# Mutating a nanobody against a bacteriocin transporter

The target is a bacteriocin transporter from Bacillales, possibly just one domain of it.

Target sequence: MKNKIFGAILYLSLALGLSTAAYASTEYAEGGTWSHGVGSKYVWSYYYHGHKGHGATAIGKYRSFSGYTRAGVKAKASATKNNWWVNRAYYNIY

Starting nanobody, numbered sequentially along the chain: QVQLVESGGGLVQAEGSLRLSCLVSGDLFSIAVLGWYRQAPGKQREFVARINSEDITDYADSVRGRFTISKDNSKKTLYLQMGSLQPEDTAVYYCRLYLLRDYWGQGTQVTVSS

Predicted starting complex, target first:
């Protein structure tokens, strides 16, 4: 069964009074926790599953794979943001 | 949530000028790629112009030299200045923002009469 959780947009105010925009979402997905987003420089995908082997993928200027990650360990992938096209974030379960 | 609203379309005579605006709600404006696309009746939607977060621009060959894309980060507004308009520029013009996914506006009609 697929759980839908709406994403969250985070604004961070820097100590210098500047706003830093980023899109970030954390949601429950397929029995695990998926956090993903894109800021000024990076696209990222983090996925944790307590019971199954899993992975995370981020696609920006290049594809970044966490590789197989055992249950109980957070899978992490990030890539430099593609500033000419859409960026992608994925997770998978084995 | 990102919403895009185009304005500034209308009827204009050939060789005339028109300026389109796209107001973007939400907070992704400064870090995204922003662009204009158009669709004439019976044709596929086609690329017109885009500007990235480093203010580097790219144009379709059919509009290069006649159209200018620009943006104002403080107003969260994307612009398309269209000059030397011809009847073949007649189309619905769409604003696009892309970062992790695509966002599209509802479109604004531009009609160039001969």
């Amino acid at each position: 069964m697929k759980n839908k959780i709406f994403g969250a947009i985070l604004y961070l105010s820097l100590a210098l009074g500047l706003s830093t925009a980023a899109y970030a979402s954390t949601e429950y997905a397929e029995g695990g926790t998926w956090s993903h987003g894109v800021g000024s420089k990076y696209v990222w995908s983090y996925y944790y599953h307590g019971h199954k082997g899993h992975g995370a993928t981020a696609i920006g200027k290049y594809r970044s794979f966490s590789g197989y990650t055992r249950a109980g360990v957070k899978a992490k992938a990030s890539a430099t943001k593609n500033n000419w096209w859409v960026n992608r974030a994925y997770y998978n379960i084995y | 949530q990102v919403q895009l609203v185009e304005s500034g379309g209308g009827l204009v005579q050939a060789e005339g000028s028109l300026r389109l605006s796209c107001l973007v709600s939400g907070d992704l404006f400064s870090i995204a790629v922003l662009g204009w696309y158009r669709q004439a009746p019976g044709k596929q939607r086609e690329f017109v112009a885009r500007i990235n977060s480093e203010d580097i621009t790219d144009y379709a060959d059919s509009v290069r030299g006649r159209f200018t894309i620009s943006k104002d980060n403080s107003k969260k507004t994307l612009y398309l200045q269209m000059g030397s308009l011809q009847p073949e520029d007649t189309a619905v013009y769409y604003c696009r923002l892309y970062l992790l996914r695509d966002y599209w506006g509802q479109g604004t009609q531009v009609t160039v009469s001969s």

All structures and binding effects here come from computation, and none has been measured.

1. Q: The binder's V33, in CDR1, rests against target N83 and W84, while its R96, in CDR3, grazes W85. Is the target predicted to be bound less tightly after V to L at position 33 and R to Y at position 96?

A: No, more tightly, and this mutant becomes the baseline, the design that later mutations build on. L33 touches W84, while Y96 finds no lasting partner. Binder I31 trades target G39 for A22, and binder L99 loses a hydrogen bond to N87. The longer leucine may fit the tryptophan ring better, but neither mutation is tested alone.

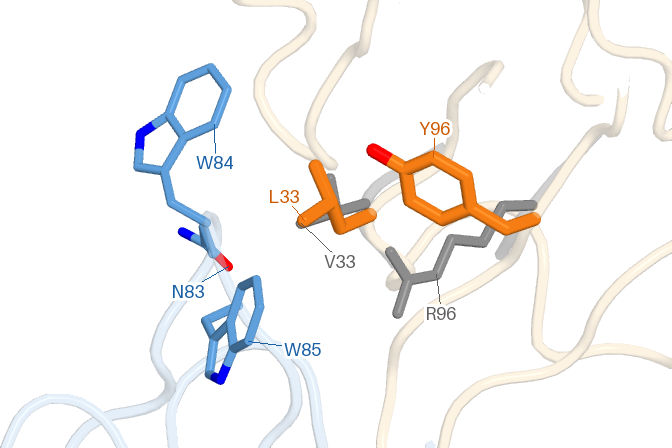
V to L at position 33 and R to Y at position 96 near target N83, W84 and W85, with old side chains gray, new ones orange and target residues blue. In every panel, a dashed line is a polar contact in that particular model; some don't hold up in repeat predictions, and the text doesn't count them.

2. Q: Binder L33 lies against target W84, and R101 in CDR3 brushes V86, N87 and R88. Would L to I at position 33 with R to L at position 101 make the binder better?

A: Probably not; it looks far worse, and the baseline stays. No reliable binding arrangement emerges. Isoleucine branches close to the backbone, but so does the tolerated starting valine, so branching alone is a poor explanation.

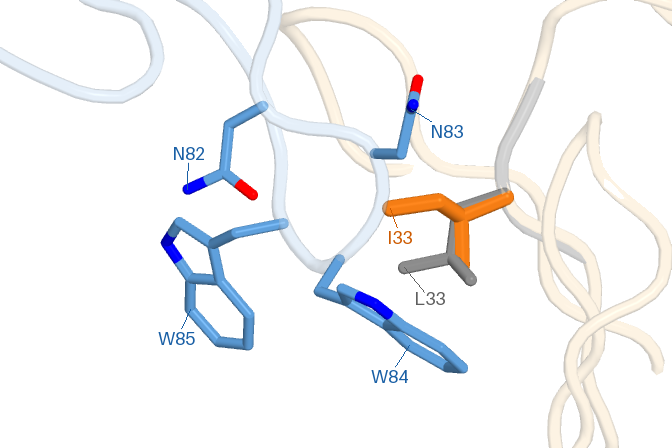
L to I at position 33, overlaid on the baseline pose near target N83, W84 and W85.

3. Q: In CDR3, binder Y98 contacts target W85 and V86, while L99 touches V38 and hydrogen-bonds with N87, backbone to backbone. Quick question: do Y to S at position 98 and L to F at position 99 improve predicted binding?

A: No, it is much worse, and the mutant cannot be placed with confidence. Serine probably gives up too much nonpolar surface, and phenylalanine may crowd V38.

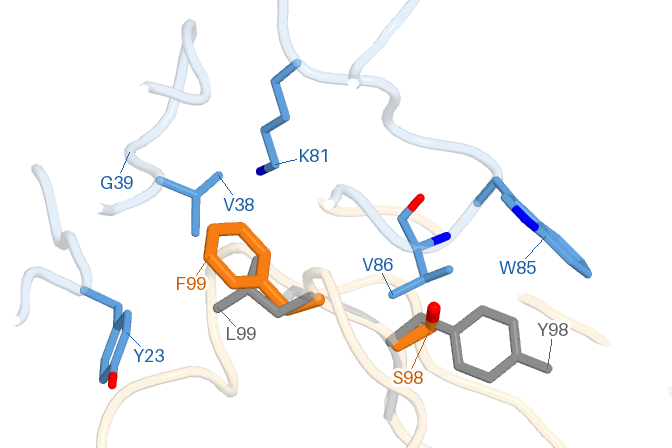
Y to S at position 98 and L to F at position 99, overlaid on the baseline pose near target V38, W85 and V86.

4. Q: In CDR1, binder L28 leans on target Y23 and L33 on W84. Will modelled binding be weaker after L to D at position 28 and L to E at position 33?

A: Yes, far weaker. The binder takes a different pose, in which D28 only skims target I5, while E33 hydrogen-bonds to W85 and forms a salt bridge with R88. These new bonds apparently cannot make up for losing the leucines' contacts with aromatic rings.

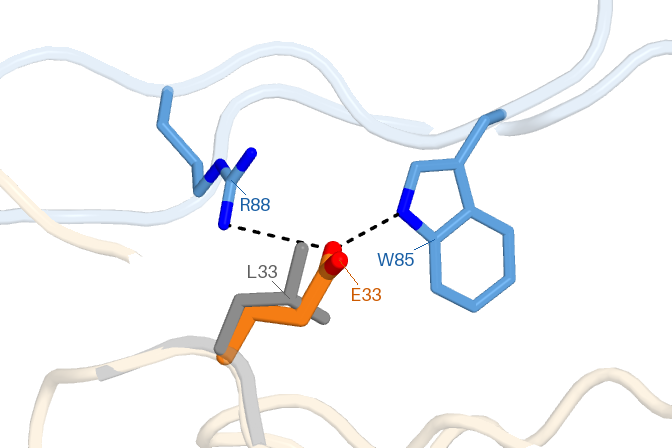
L to E at position 33 near target W85 and R88, with the baseline binder overlaid on the mutant's pose.

5. Q: Binder L33 touches target W84. L100, in CDR3, nestles among Y23, G37, V38, N87 and R88, with a backbone hydrogen bond to R88. Would L to V at position 33 with L to G at position 100 improve the binder?

A: Probably not; it looks much worse, with no dependable pose. Valine serves at position 33 in the starting design, so suspicion falls on glycine, which removes a well-surrounded side chain and may loosen the loop.

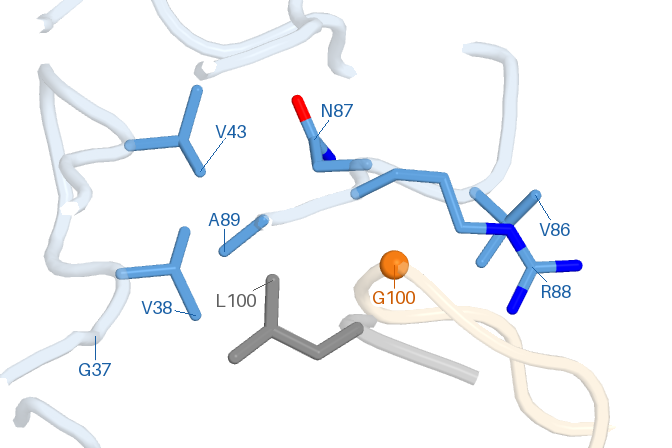
L to G at position 100, overlaid on the baseline pose near target G37, V38, N87 and R88.

6. Q: Binder L33 and R50, the latter in CDR2, both contact target W84, and R50 also hydrogen-bonds to its backbone. Do L to I at position 33 and R to I at position 50 raise predicted affinity?

A: No, it falls steeply, and no convincing complex forms. An isoleucine side chain cannot supply arginine's hydrogen bond, though the change at position 33 may share the blame.

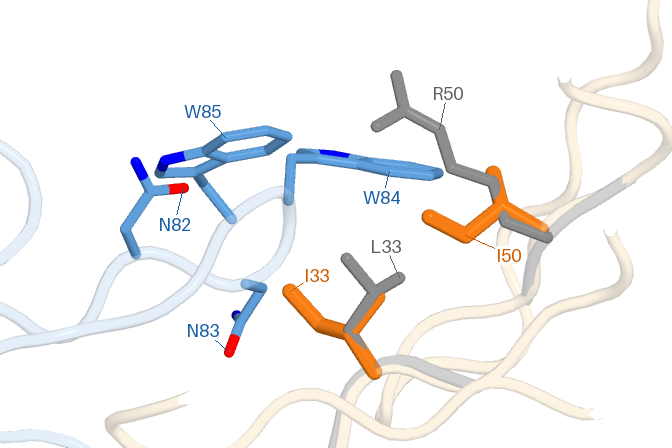
L to I at position 33 and R to I at position 50, overlaid on the baseline pose near target N83, W84 and W85.

7. Q: Binder L28 meets target Y23, and N52 in CDR2 fits against N83 and W84. Is a looser hold expected after L to Y at position 28 and N to R at position 52?

A: Yes, much looser, and the pose is uncertain. Both replacements are larger, so crowding is a plausible cause.

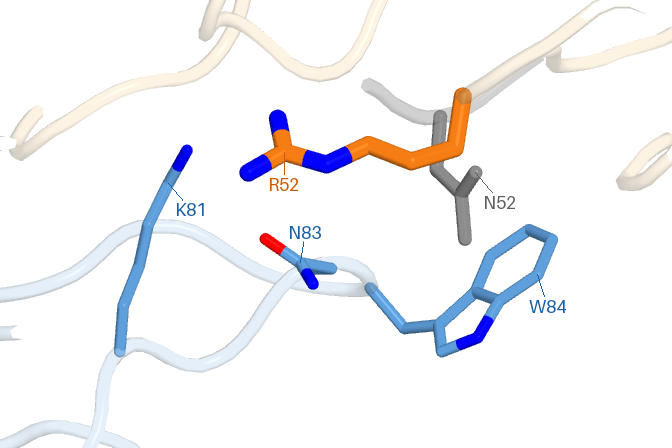
N to R at position 52, overlaid on the baseline pose near target K81, N83 and W84.

8. Q: Binder E54, in CDR2, just reaches target N83, while L100 occupies the site around Y23, V38 and R88. Would E to V at position 54 with L to W at position 100 give a better binder?

A: Probably not; it looks far worse and has no trustworthy pose. Tryptophan keeps the hydrophobic character but may be too bulky for the space that leucine fills.

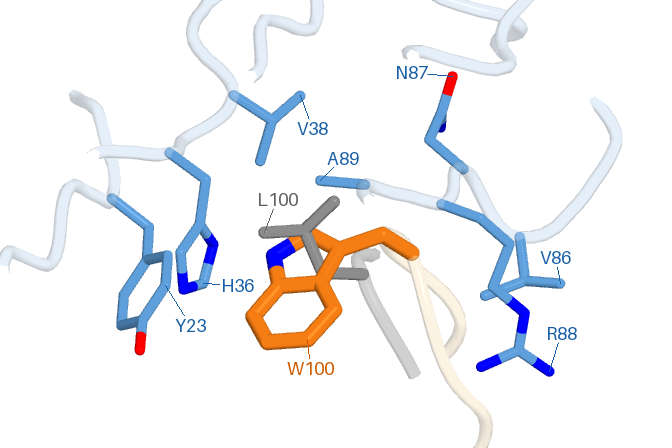
L to W at position 100, overlaid on the baseline pose near target Y23, V38, N87 and R88.

9. Q: Binder Y98 rests on target W85 and V86, and R101 lightly touches V86 through R88. Does computed binding go up with Y to W at position 98 and R to V at position 101?

A: No, it drops sharply, leaving no settled arrangement. The larger ring may not fit. Mutant 2 also replaces R101 and fares badly, so that arginine could matter more than its faint contacts suggest.

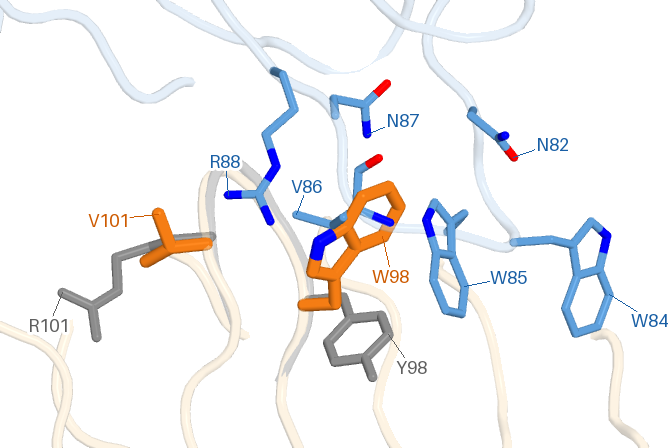
Y to W at position 98 and R to V at position 101, overlaid on the baseline pose near target W85, V86, N87 and R88.

10. Q: Binder S30, in CDR1, grazes target A21, and S53, in CDR2, hydrogen-bonds to N83. Will the predicted grip weaken after S to T at position 30 and S to K at position 53?

A: Yes, greatly, and the binder's placement becomes unreliable. A long, positive lysine may disrupt serine's short-range bond and be repelled by nearby target K81.

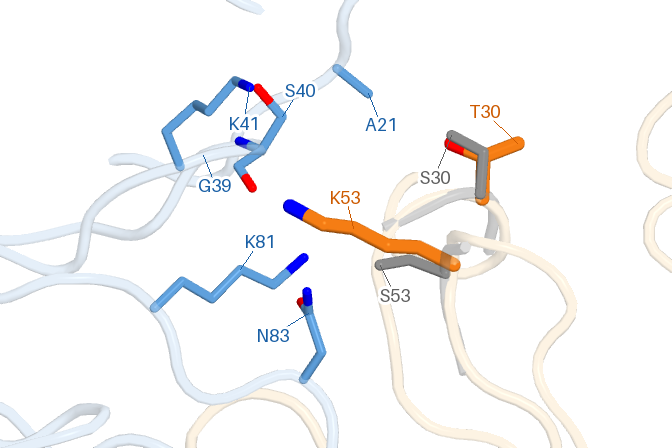
S to T at position 30 and S to K at position 53, overlaid on the baseline pose near target A21, K81 and N83.

11. Q: Binder L28 contacts target Y23, and E54 brushes N83. Would L to V at position 28 with E to D at position 54 make the binder better?

A: Probably not; it looks about the same, so neither mutation is kept. V28 still touches Y23, and D54 gains a hydrogen bond to N83. That bond may add little because it replaces bonds to water.

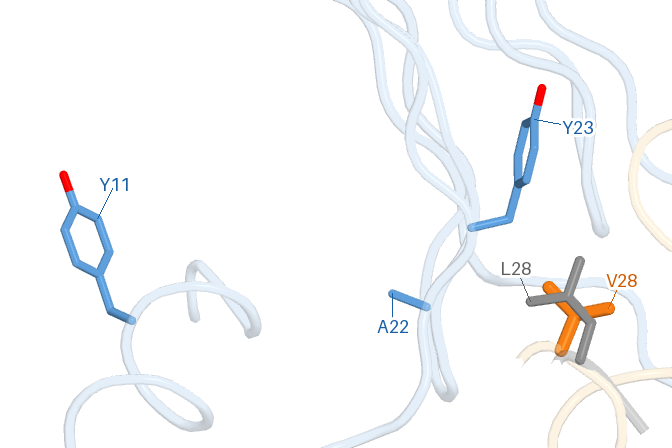
L to V at position 28 near target Y11, A22 and Y23.

12. Q: Binder R50 contacts target W84 and bonds to its backbone, while L100 sits among Y23, V38 and R88. Do R to W at position 50 and L to D at position 100 strengthen modelled binding?

A: No, it is far weaker, with no credible pose. Tryptophan is unlikely to reproduce arginine's bond, and aspartate would put a charge against the nonpolar surfaces of Y23 and V38.

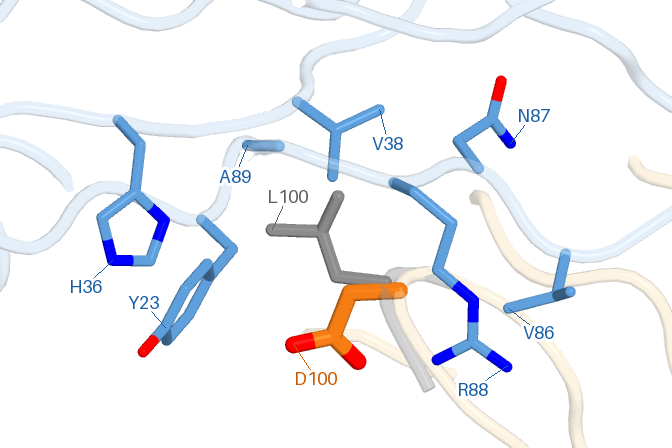
L to D at position 100, overlaid on the baseline pose near target Y23, V38 and R88.

13. Q: Binder Y96 has no stable partner on the target, and Y98 lies against W85 and V86. Is the target predicted to be held less tightly after Y to R at position 96 and Y to L at position 98?

A: No, more tightly, and this mutant is the new baseline. The restored R96 makes no lasting contact either, while L98 keeps both neighbors. Binder I31 regains target G39, but binder D27 loses Y11 and L100 loses G37. Leucine may fit W85 and V86 more neatly than tyrosine, though the arginine could contribute indirectly.

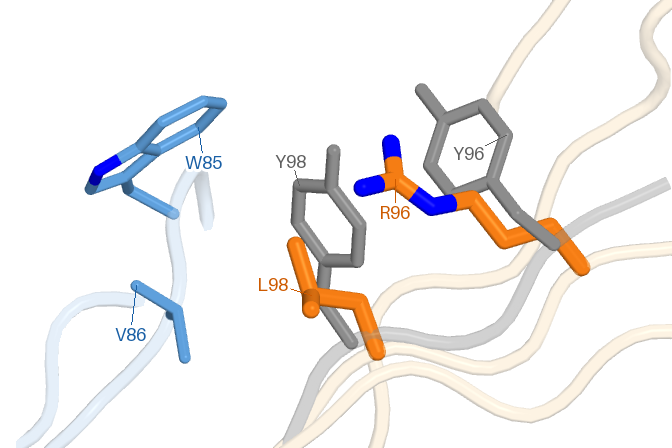
Y to R at position 96 and Y to L at position 98 near target W85 and V86.

14. Q: Binder L28 touches target Y23, and I56, in CDR2, touches W84. Would L to V at position 28 with I to H at position 56 improve the binder?

A: Probably not; it looks essentially unchanged, and the baseline stands. V28 and H56 keep the same partners, suggesting that both positions allow some variety in shape.

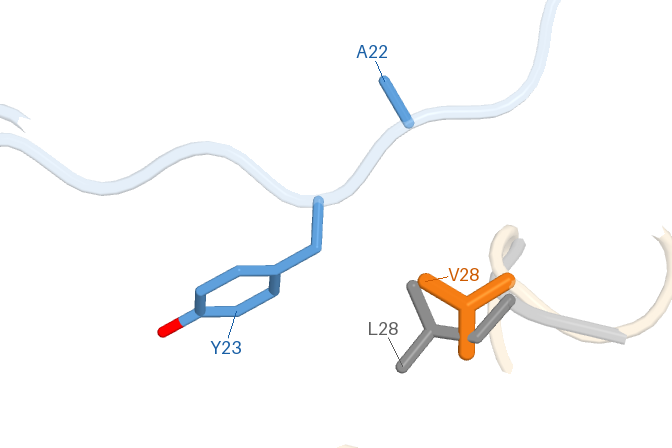
L to V at position 28 near target A22 and Y23.

15. Q: Binder L98 contacts target W85 and V86, and L100 contacts Y23, V38, N87 and R88. Does predicted binding rise with L to Y at position 98 and L to G at position 100?

A: No, it falls a long way, and no clear pose remains. Tyrosine at position 98 supports a pose in earlier baselines, so glycine is the likelier culprit, as in mutant 5.

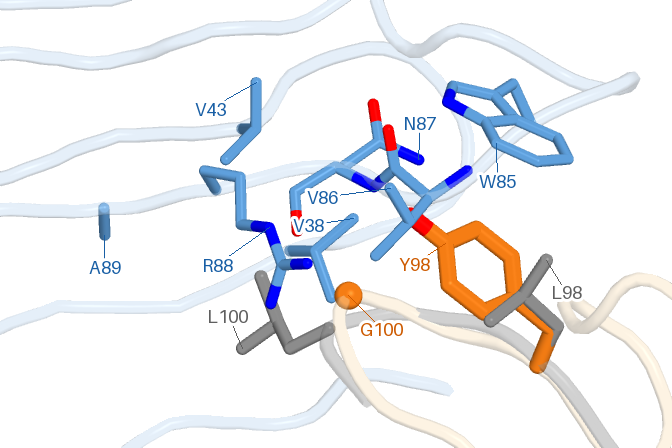
L to Y at position 98 and L to G at position 100, overlaid on the baseline pose near target V38, W85, V86 and R88.

16. Q: In CDR1, binder D27 now only skims target A21, and L28 rests on Y23. Is weaker binding expected after D to T at position 27 and L to V at position 28?

A: No, stronger, and both mutations enter the baseline. T27 has no regular partner, but V28 touches A21 as well as Y23. Binder I31 adds target V38, and L100 recovers G37. Since V28 brings no gain in mutants 11 and 14, removing the charge at position 27 may help the loop settle, though that mutation is never tested alone.

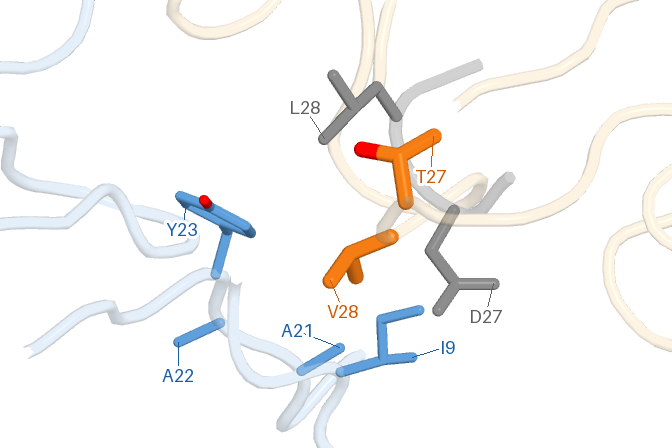
D to T at position 27 and L to V at position 28 near target A21, A22 and Y23.

17. Q: Binder L99 touches target V38 and pairs with the N87 backbone, while L100 fills the site beside Y23, G37 and R88. Would L to A at position 99 with L to E at position 100 make the binder better?

A: Probably not; it looks far worse and cannot be positioned reliably. Alanine offers less hydrophobic surface, and glutamate's possible attraction to R88 seems insufficient to replace leucine's fit.

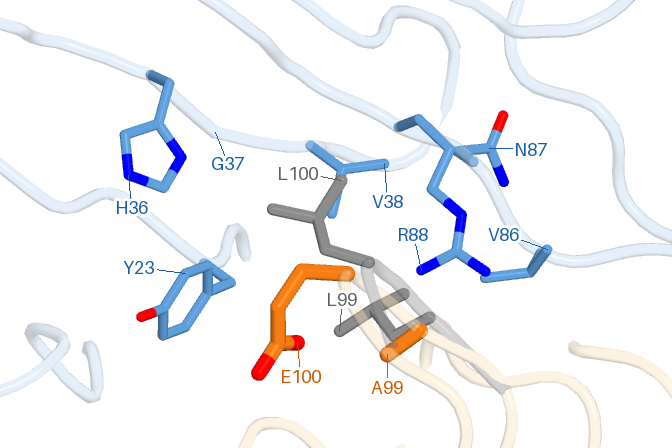
L to A at position 99 and L to E at position 100, overlaid on the baseline pose near target Y23, V38, N87 and R88.

The best design is mutant 16, which has a confidently modelled interface and is predicted to bind far better than the start. It carries T27, V28, L33 and L98 in place of the original residues.

Final sequence: QVQLVESGGGLVQAEGSLRLSCLVSGTVFSIALLGWYRQAPGKQREFVARINSEDITDYADSVRGRFTISKDNSKKTLYLQMGSLQPEDTAVYYCRLLLLRDYWGQGTQVTVSS

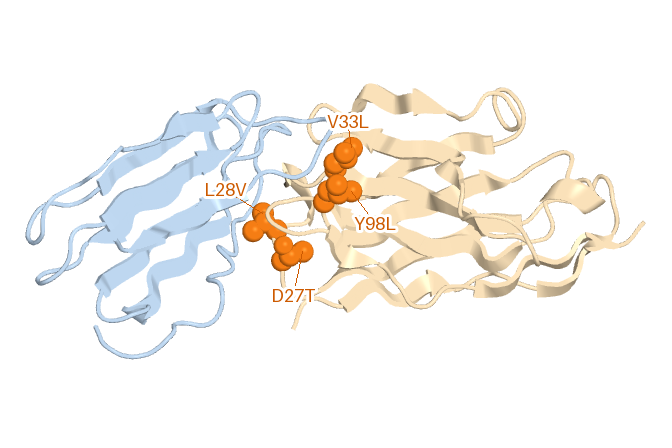
The whole final complex, with the target pale blue, the binder pale orange and side chains that differ from the start as orange spheres.

For this target, the predictions favor medium-sized hydrophobic side chains at binder positions 98 to 100. Leucines there cover target W85, V86, V38 and Y23, while backbone hydrogen bonds tie the loop to N87 and R88. In CDR1, they favor an uncharged T27 together with V28 against target A21 and Y23, and I31 against A21, A22, V38 and G39.

Target W84 is the other anchor, surrounded by binder L33, R50, N52, I56 and D58, with histidine tolerated at position 56. The modelled interface uses arginine at position 50 to bond to the W84 backbone and a small, polar serine at position 53 to bond to target K81 and N83.

The predictions argue against glycine, tryptophan or an acid at binder position 100, acids at 28 and 33, long basic side chains at 52 and 53, and replacing R50 or R101. Because the mutations come in pairs, each of these warnings is an inference about which partner does the harm.